# Reading a Binder Interface on a Thioredoxin Family Protein

The surface covered here is a mostly greasy patch on an archaeal thioredoxin family protein, formed by a short helix and the loops around it, with a few charged residues along one edge. The binder is a 93-residue helical minibinder. All structures and binding outcomes below are computer predictions; nothing has been measured at the bench.

Target sequence: MTKPKVTVFTMPQCPKCPAAKELVKQVGESLDIDIEEVDIKEDMVKGLQFGVASTPSVAVNEKLISRGEVPDREELIAQIKRAIG

Starting binder sequence: SDEPYPSPEAERFIIELARELILKILRKLGREGAELRREVENREHMSAREALRLLRLAVRMARDNGVELSRNDAEAARILVRILRRIVRREAQ

Modelled complex:
Amino acid sequence: MTKPKVTVFTMPQCPKCPAAKELVKQVGESLDIDIEEVDIKEDMVKGLQFGVASTPSVAVNEKLISRGEVPDREELIAQIKRAIG
Amino acid sequence: SDEPYPSPEAERFIIELARELILKILRKLGREGAELRREVENREHMSAREALRLLRLAVRMARDNGVELSRNDAEAARILVRILRRIVRREAQ
């Protein structure tokens, strides 16, 4: 059984990025997920491969579910639950 | 590619990433890149065409001066060049 991976794409000078990271951390306290945080200035390849064009962006596995905003908590949880197989 | 033309916001984001990579490469060049680095740092606006030219120039300068880019930076440069070329072609009609 493979648990979902949630990736938060950030960059320096990103006012909403701390809130996105905190939300994902909080959701991970109640759902069994792997969390990865990617600074796209340090790893541009990963950001570009996921099609990131704004920050924060959040992906569940390989699918961006939120672009340029902090995702809705309930929508994030729903997307994670869909990924649990 | 069947991807939609990037929105103006996405295009600006791509240009900003290119600018950051250009500056990273020019910093690795040290003295050889210092004049161009200052020019890029002081530039308020950069078109996709300018970003493409400057990114290719920075990569060439690194090669010509024996400065090795990390694997990630080299791959990012290749991806950004491809995207910027697509933006430039679509703007030219």

On the target, Met44, Val45, Gly47 and Leu48 lie in the helix. Met11 to Gln13, Ile40 to Asp43 and Gly51 to Thr55 lie in loops. The binder meets them mainly with its helices 1 and 4. Phe13 and Leu17 on helix 1 rest against the greasy surface, Glu20 pairs with target Lys41, and Ala76, Ile79 and Leu80 on helix 4 cover Met44 and Leu48.

Each variant below is compared with the parent sequence, the best design so far. Try to guess each outcome before reading on.

## Leu17Gln + Glu75Trp + Ala76Ser

Leu17, on helix 1, touches target Ile40 and Met44. On helix 4, Glu75 lies against Val45 and Ala76 against Met44. Is this trio of mutations harmful or helpful?

Result: Harmful, apparently, with far weaker binding predicted. The parent sequence stays. The model finds no trustworthy placement for this variant, so new contacts can't be read. Polar Gln17 probably suits the greasy Ile40 and Met44 poorly, but the three mutations are not separated.

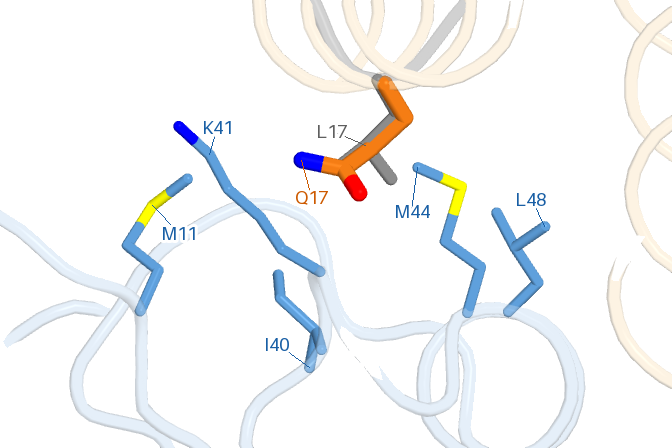
Leu17Gln laid onto the parent pose, near target Met11, Ile40, Lys41, Met44 and Leu48; old side chain gray, new one orange, target residues blue. Each close-up shows one of several predicted models, with close polar atoms joined by dashes; the discussion ignores those that don't recur across predictions.

## Glu16Arg + Glu20Met

Both residues are on helix 1. Glu16 has no steady contact, while Glu20 forms a salt bridge with target Lys41. Does this pair sacrifice binding strength?

Result: No, predicted strength improves, and both mutations carry forward. Arg16 now reaches Met11, and Met20 touches Met11 and Lys41. Nearby, binder Lys24 gains a salt bridge with Glu42 and a hydrogen bond to the backbone of Lys41. Met20 may pay for the lost salt bridge by adding greasy contact with Met11, though either mutation could be responsible.

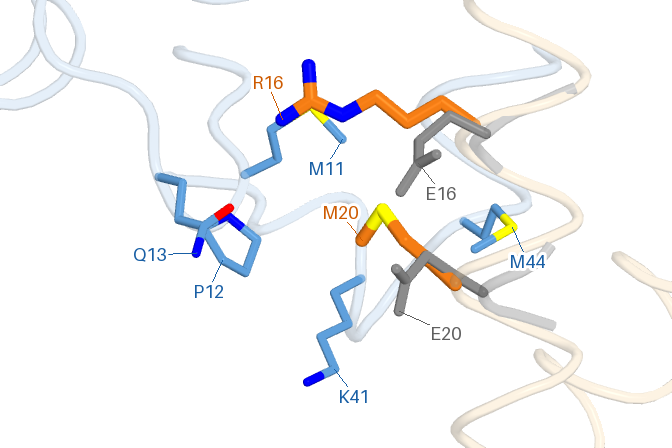
Glu20Met and Glu16Arg beside target Met11, Pro12, Gln13, Lys41 and Met44.

## Asn72Lys + Ile79Met + Leu80Ala

All three sit on helix 4. Asn72 hydrogen-bonds to target Asp43 and to the backbone of Met44 and Val45. Ile79 covers Val45 and Leu48, and Leu80 also covers Leu48. Might this variant be expected to bind the target more poorly?

Result: Yes, far poorer binding is predicted, and the parent sequence stays. Lys72 keeps only a salt bridge with Asp43, Met79 holds the old contacts of Ile79, and Ala80 touches nothing steadily. The likely costs are the lost hydrogen bonds and the shortened side chain at 80, in unknown proportion.

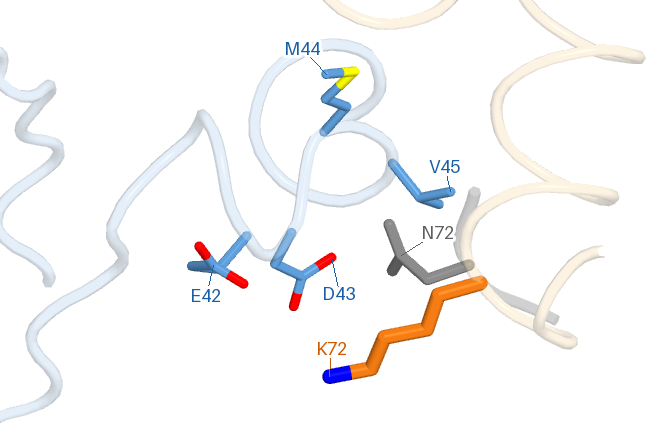
Asn72Lys facing target Glu42, Asp43, Met44 and Val45.

## Ala10Met + Arg16Tyr + Ala76Phe

Ala10 just grazes target Ala53, Arg16 touches Met11, and Ala76 lies against Met44. The mutations make two small residues much larger and replace a charged one with an aromatic. Is this an upgrade?

Result: No, a marked downgrade by prediction, so the parent sequence stays. The modelled complex has no dependable arrangement. Bulk at 10 or 76 may crowd the interface, but the trial can't say which mutation matters.

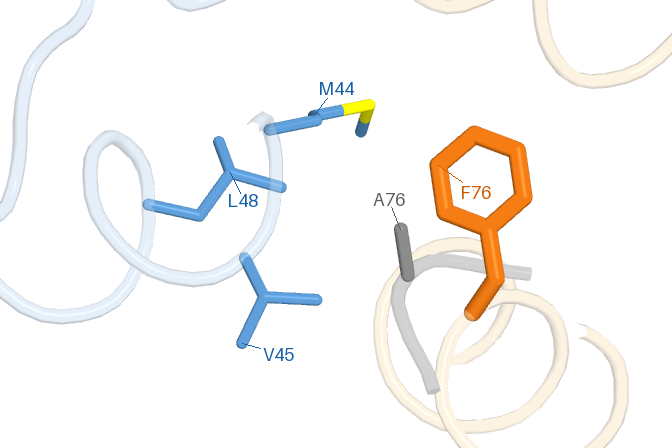
Ala76Phe near target Met44, Val45 and Leu48.

## Pro6Ser + Arg27Glu + Glu32Arg

Pro6 is in the loop before helix 1, and Glu32 is on helix 2; neither touches the target. Arg27, on helix 1, sits close to target Lys41, positive beside positive. Tighter or looser binding after these mutations?

Result: Tighter, according to the prediction, and all three carry forward. None of the new side chains makes a steady contact, but Glu27 removes the like-charge clash with Lys41. Neighboring Tyr5 now touches Gly51 and Val52 and hydrogen-bonds to the backbone of Val52. Easing the repulsion is a plausible cause, but not an isolated one.

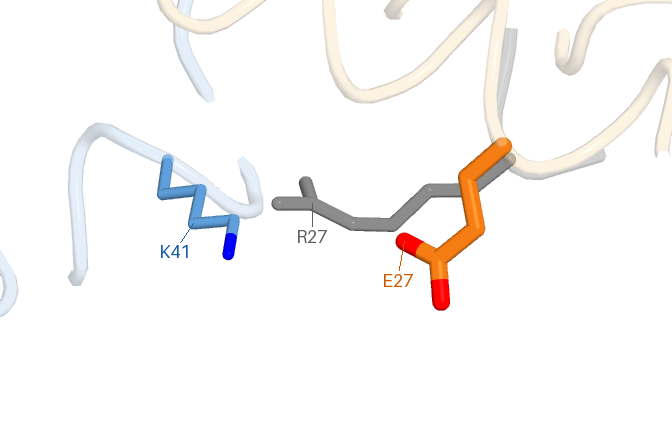
Arg27Glu and target Lys41.

## Glu9Arg + Glu35Arg

Glu9 is on helix 1 and Glu35 on helix 2. Neither has a steady target contact, and both would switch from negative to positive. Harmful or helpful?

Result: Neither, apparently; predicted binding is about the same, and the parent sequence stays. The new arginines make no steady contact either, which fits the flat outcome.

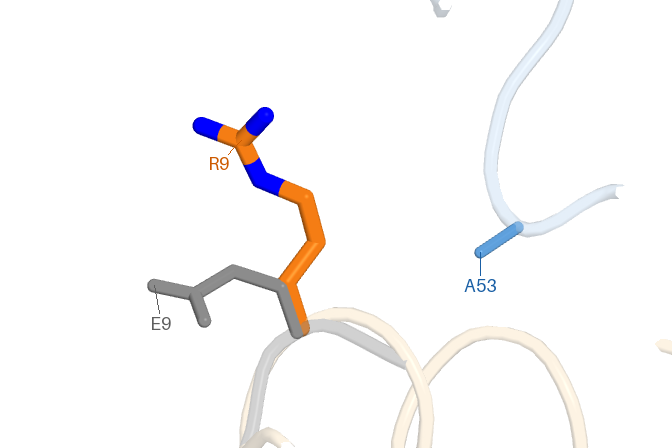
Glu9Arg and the nearest target residue, Ala53.

## Pro4Val + Arg19Lys + Leu23Ile

Pro4 is in the leading loop, and Arg19 and Leu23 are on helix 1. None touches the target steadily, and the helix mutations are conservative. Does this variant sacrifice binding strength?

Result: No, predicted strength is preserved, without a gain, so the parent sequence stays. Val4 picks up a contact with Gly51, but one small contact at the edge may simply add little.

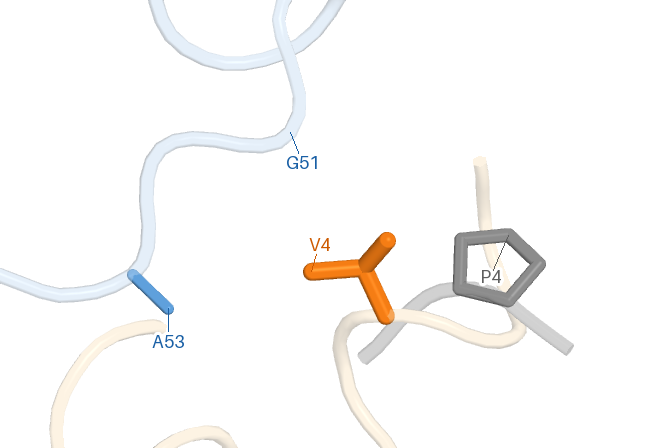
Pro4Val near target Gly51 and Ala53.

## Phe13His + Ile79Tyr + Leu80Glu

Phe13 on helix 1 now covers target Met11, Val52, Ala53 and Ser54. Ile79 and Leu80 on helix 4 both rest on Leu48. Might these mutations be expected to weaken binding?

Result: Yes, much poorer binding is expected from the model, and the parent sequence stays. No reliable pose emerges. Charged Glu80 is a poor match for greasy Leu48, and His13 is more polar than Phe, but the shares of blame are unknown.

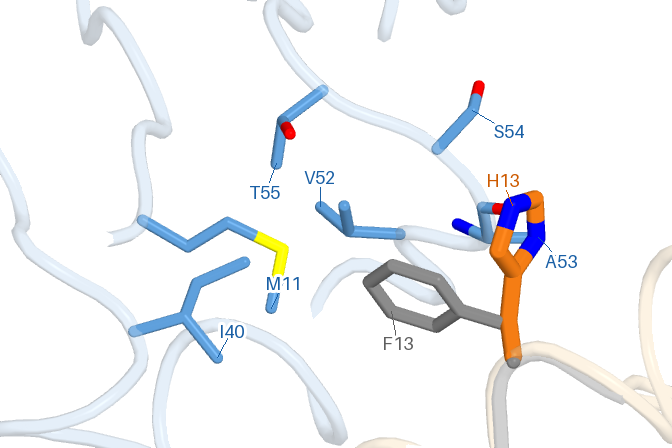
Phe13His laid onto the parent pose, among target Met11, Ile40, Val52, Ala53, Ser54 and Thr55.

## Arg32Lys + Asn72Gln

Arg32 touches nothing on the target. Asn72 hydrogen-bonds to Asp43 and to the backbone of Met44 and Val45. Glutamine has the same amide on a longer side chain. Is this an upgrade?

Result: No, a plain downgrade in the predictions, and the parent sequence stays. Gln72 keeps the bond to Asp43 but loses both backbone hydrogen bonds, and Lys24 loses its own to Lys41. Since position 32 has no contact before or after, the longer side chain at 72 is the likelier cause.

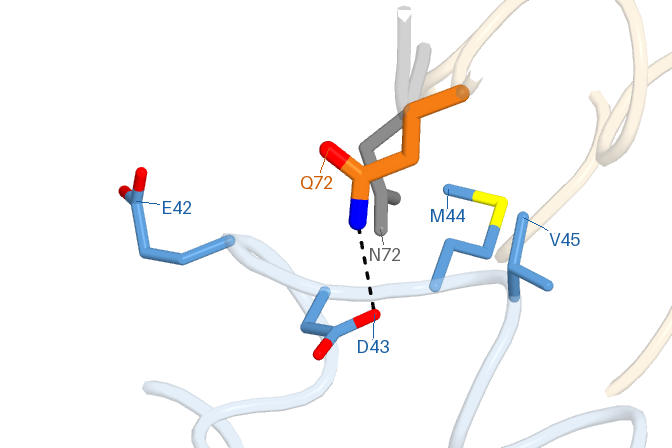
Asn72Gln facing target Glu42, Asp43, Met44 and Val45.

## Pro4Val + Leu29Ala

Pro4Val returns, now with a trimmed Leu29 on helix 1. Neither parent residue has a steady target contact. Tighter or looser?

Result: Neither, really; the prediction is about level, and the parent sequence stays. Val4 again meets Gly51, and Ala29 touches nothing, so little at the interface changes.

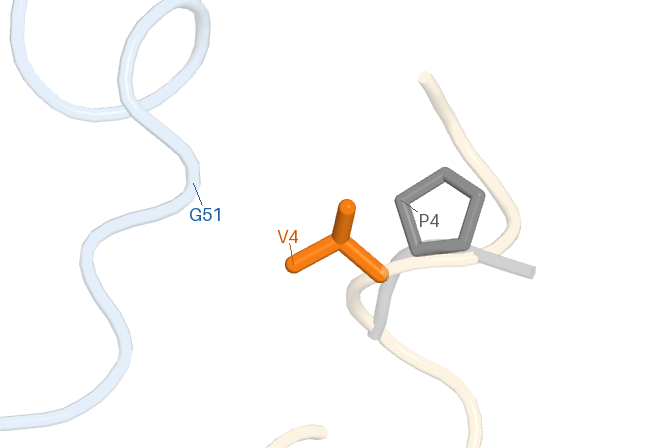
Pro4Val beside target Gly51.

## Phe13Asn + Glu75Lys + Ala76Leu

Phe13 covers Met11, Val52, Ala53 and Ser54; Glu75 touches Val45, and Ala76 touches Met44. Is swapping all three harmful or helpful?

Result: Harmful, apparently, and by a wide predicted margin. The parent sequence stays. The model can't place the variant convincingly. Asn13 is small and polar where Phe offered a broad greasy face, a likely loss, though the other two mutations may contribute.

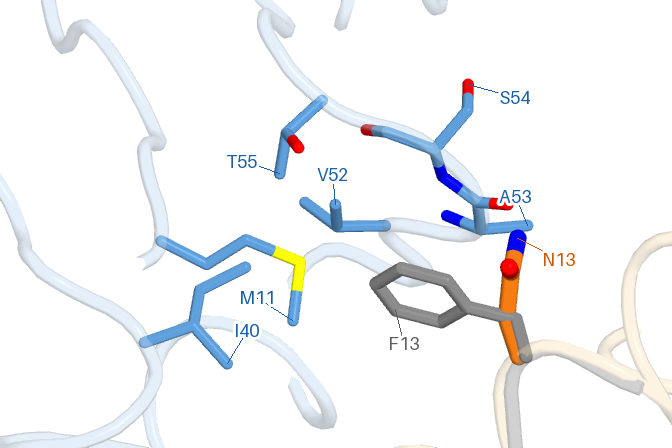
Phe13Asn laid onto the parent pose, among target Met11, Ile40, Val52, Ala53, Ser54 and Thr55.

## Pro4Val + Glu9Arg

Both positions have been met before, and neither parent residue touches the target steadily. Does combining the mutations sacrifice binding strength?

Result: No, strength is preserved in the prediction, but not improved, so the parent sequence stays. Val4 reaches Gly51 once more, and Arg9 stays free of steady contact.

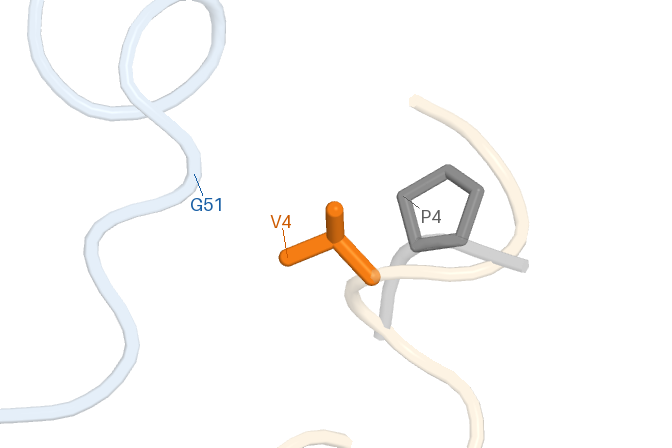
Pro4Val beside target Gly51.

## Tyr5Gln + Leu21Val + Ile79Ser

Tyr5 in the leading loop touches Leu48, Gly51, Val52 and Ala53 and hydrogen-bonds to the backbone of Val52. Leu21 on helix 1 touches Met44, and Ile79 on helix 4 touches Leu48. Might this variant bind more poorly?

Result: Yes, far poorer binding is predicted, and the parent sequence stays. Gln5 loses every steady contact, Ser79 only grazes Leu48, and Val21 still reaches Met44. Losing the aromatic ring at 5 and the greasy side chain at 79 probably both hurt.

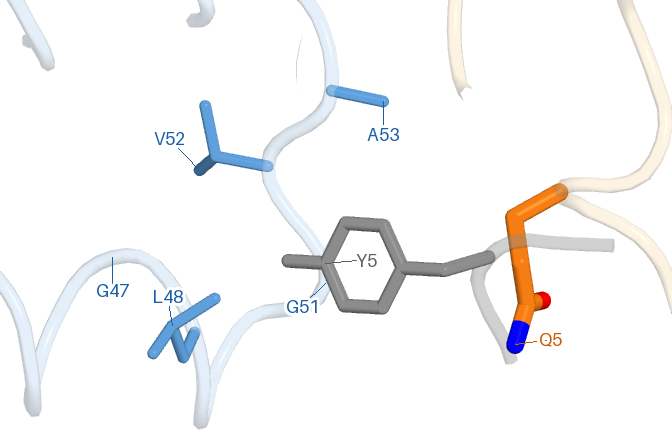
Tyr5Gln near target Gly47, Leu48, Gly51, Val52 and Ala53.

## Ala10Gly + Leu80Phe + Ile83Leu

Ala10 grazes Ala53, Leu80 rests on Leu48, and Ile83, also on helix 4, grazes Leu48. Is this variant an upgrade?

Result: No, more of a sidegrade; predicted binding is about equal, and the parent sequence stays. Phe80 covers Met44 as well as Leu48, but Leu17 loses its contacts with both. That trade may explain the level outcome.

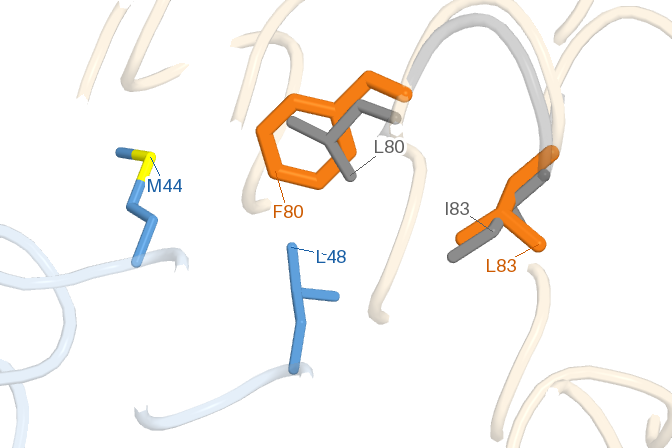
Leu80Phe and Ile83Leu near target Met44 and Leu48.

## Tyr5Phe + Leu17Arg + Ala76Leu

Tyr5 keeps the contacts described above, Leu17 touches Met44 and Leu48, and Ala76 touches Met44. Phe5 would keep the ring but lose the hydroxyl. Tighter or looser?

Result: Looser, by a large predicted margin, so the parent sequence stays. No believable pose results. Charged Arg17 in a greasy spot is a likely problem; the cost of the missing hydroxyl can't be separated.

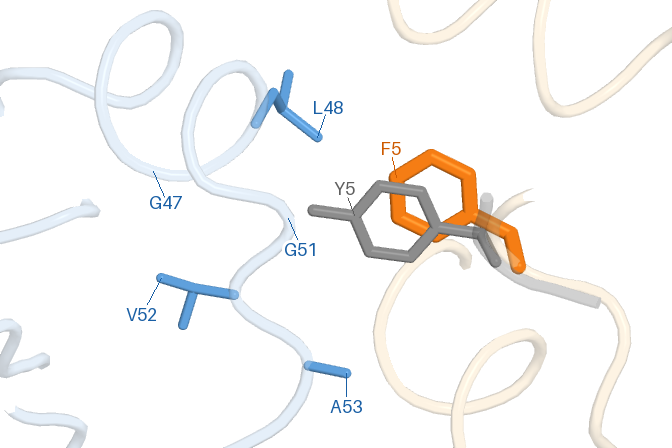
Tyr5Phe laid onto the parent pose, near target Gly47, Leu48, Gly51, Val52 and Ala53.

## Leu29Ala + Glu35Arg

Neither Leu29 on helix 1 nor Glu35 on helix 2 touches the target. Harmful or helpful?

Result: Neither, apparently; predicted binding hardly moves, and the parent sequence stays. Both new residues are also out of contact, consistent with that.

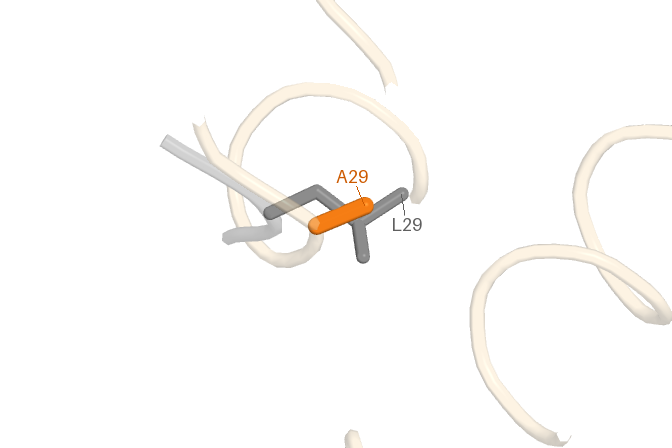
Leu29Ala, with no target residue close enough to be drawn.

## The Final Design

The overall best is the starting sequence plus Glu16Arg, Glu20Met, Pro6Ser, Arg27Glu and Glu32Arg. It is predicted to bind far better than the start.

Final binder sequence: SDEPYSSPEAERFIIRLARMLILKILEKLGRRGAELRREVENREHMSAREALRLLRLAVRMARDNGVELSRNDAEAARILVRILRRIVRREAQ

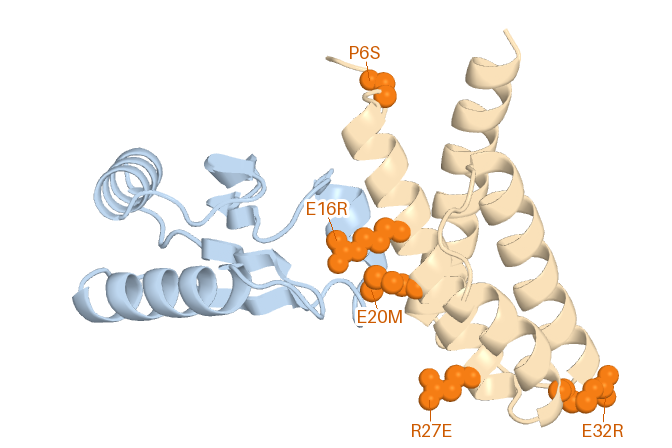
The whole final complex, target pale blue and binder pale orange, with side chains that differ from the start as orange spheres.

## What This Target Wants from a Binder

The predictions favor a greasy core. Phe13 serves Met11 and the Val52 to Ser54 loop, and both polar replacements came in variants that fell far behind. Leu17 likewise seems to need a greasy side chain, since Gln and Arg appeared only in failures. At 79 and 80, keep greasy cover over Leu48: Phe80 was tolerated, while Ala80 and Glu80 came in poor variants. Ala76 is best left alone, as Ser, Phe and Leu all appeared in failures, though never by themselves.

Tyr5 combines an aromatic ring with a hydrogen bond to Val52, and is worth keeping whole. Asn72 looks exacting, because neither Lys nor Gln kept its backbone hydrogen bonds.

Near Lys41, the predictions favor Met20 and no positive charge at 27, although both came in with other mutations. Positions 4, 9, 29 and 35 appear forgiving, so they are poor places to look for large gains but reasonable ones to adjust for other needs.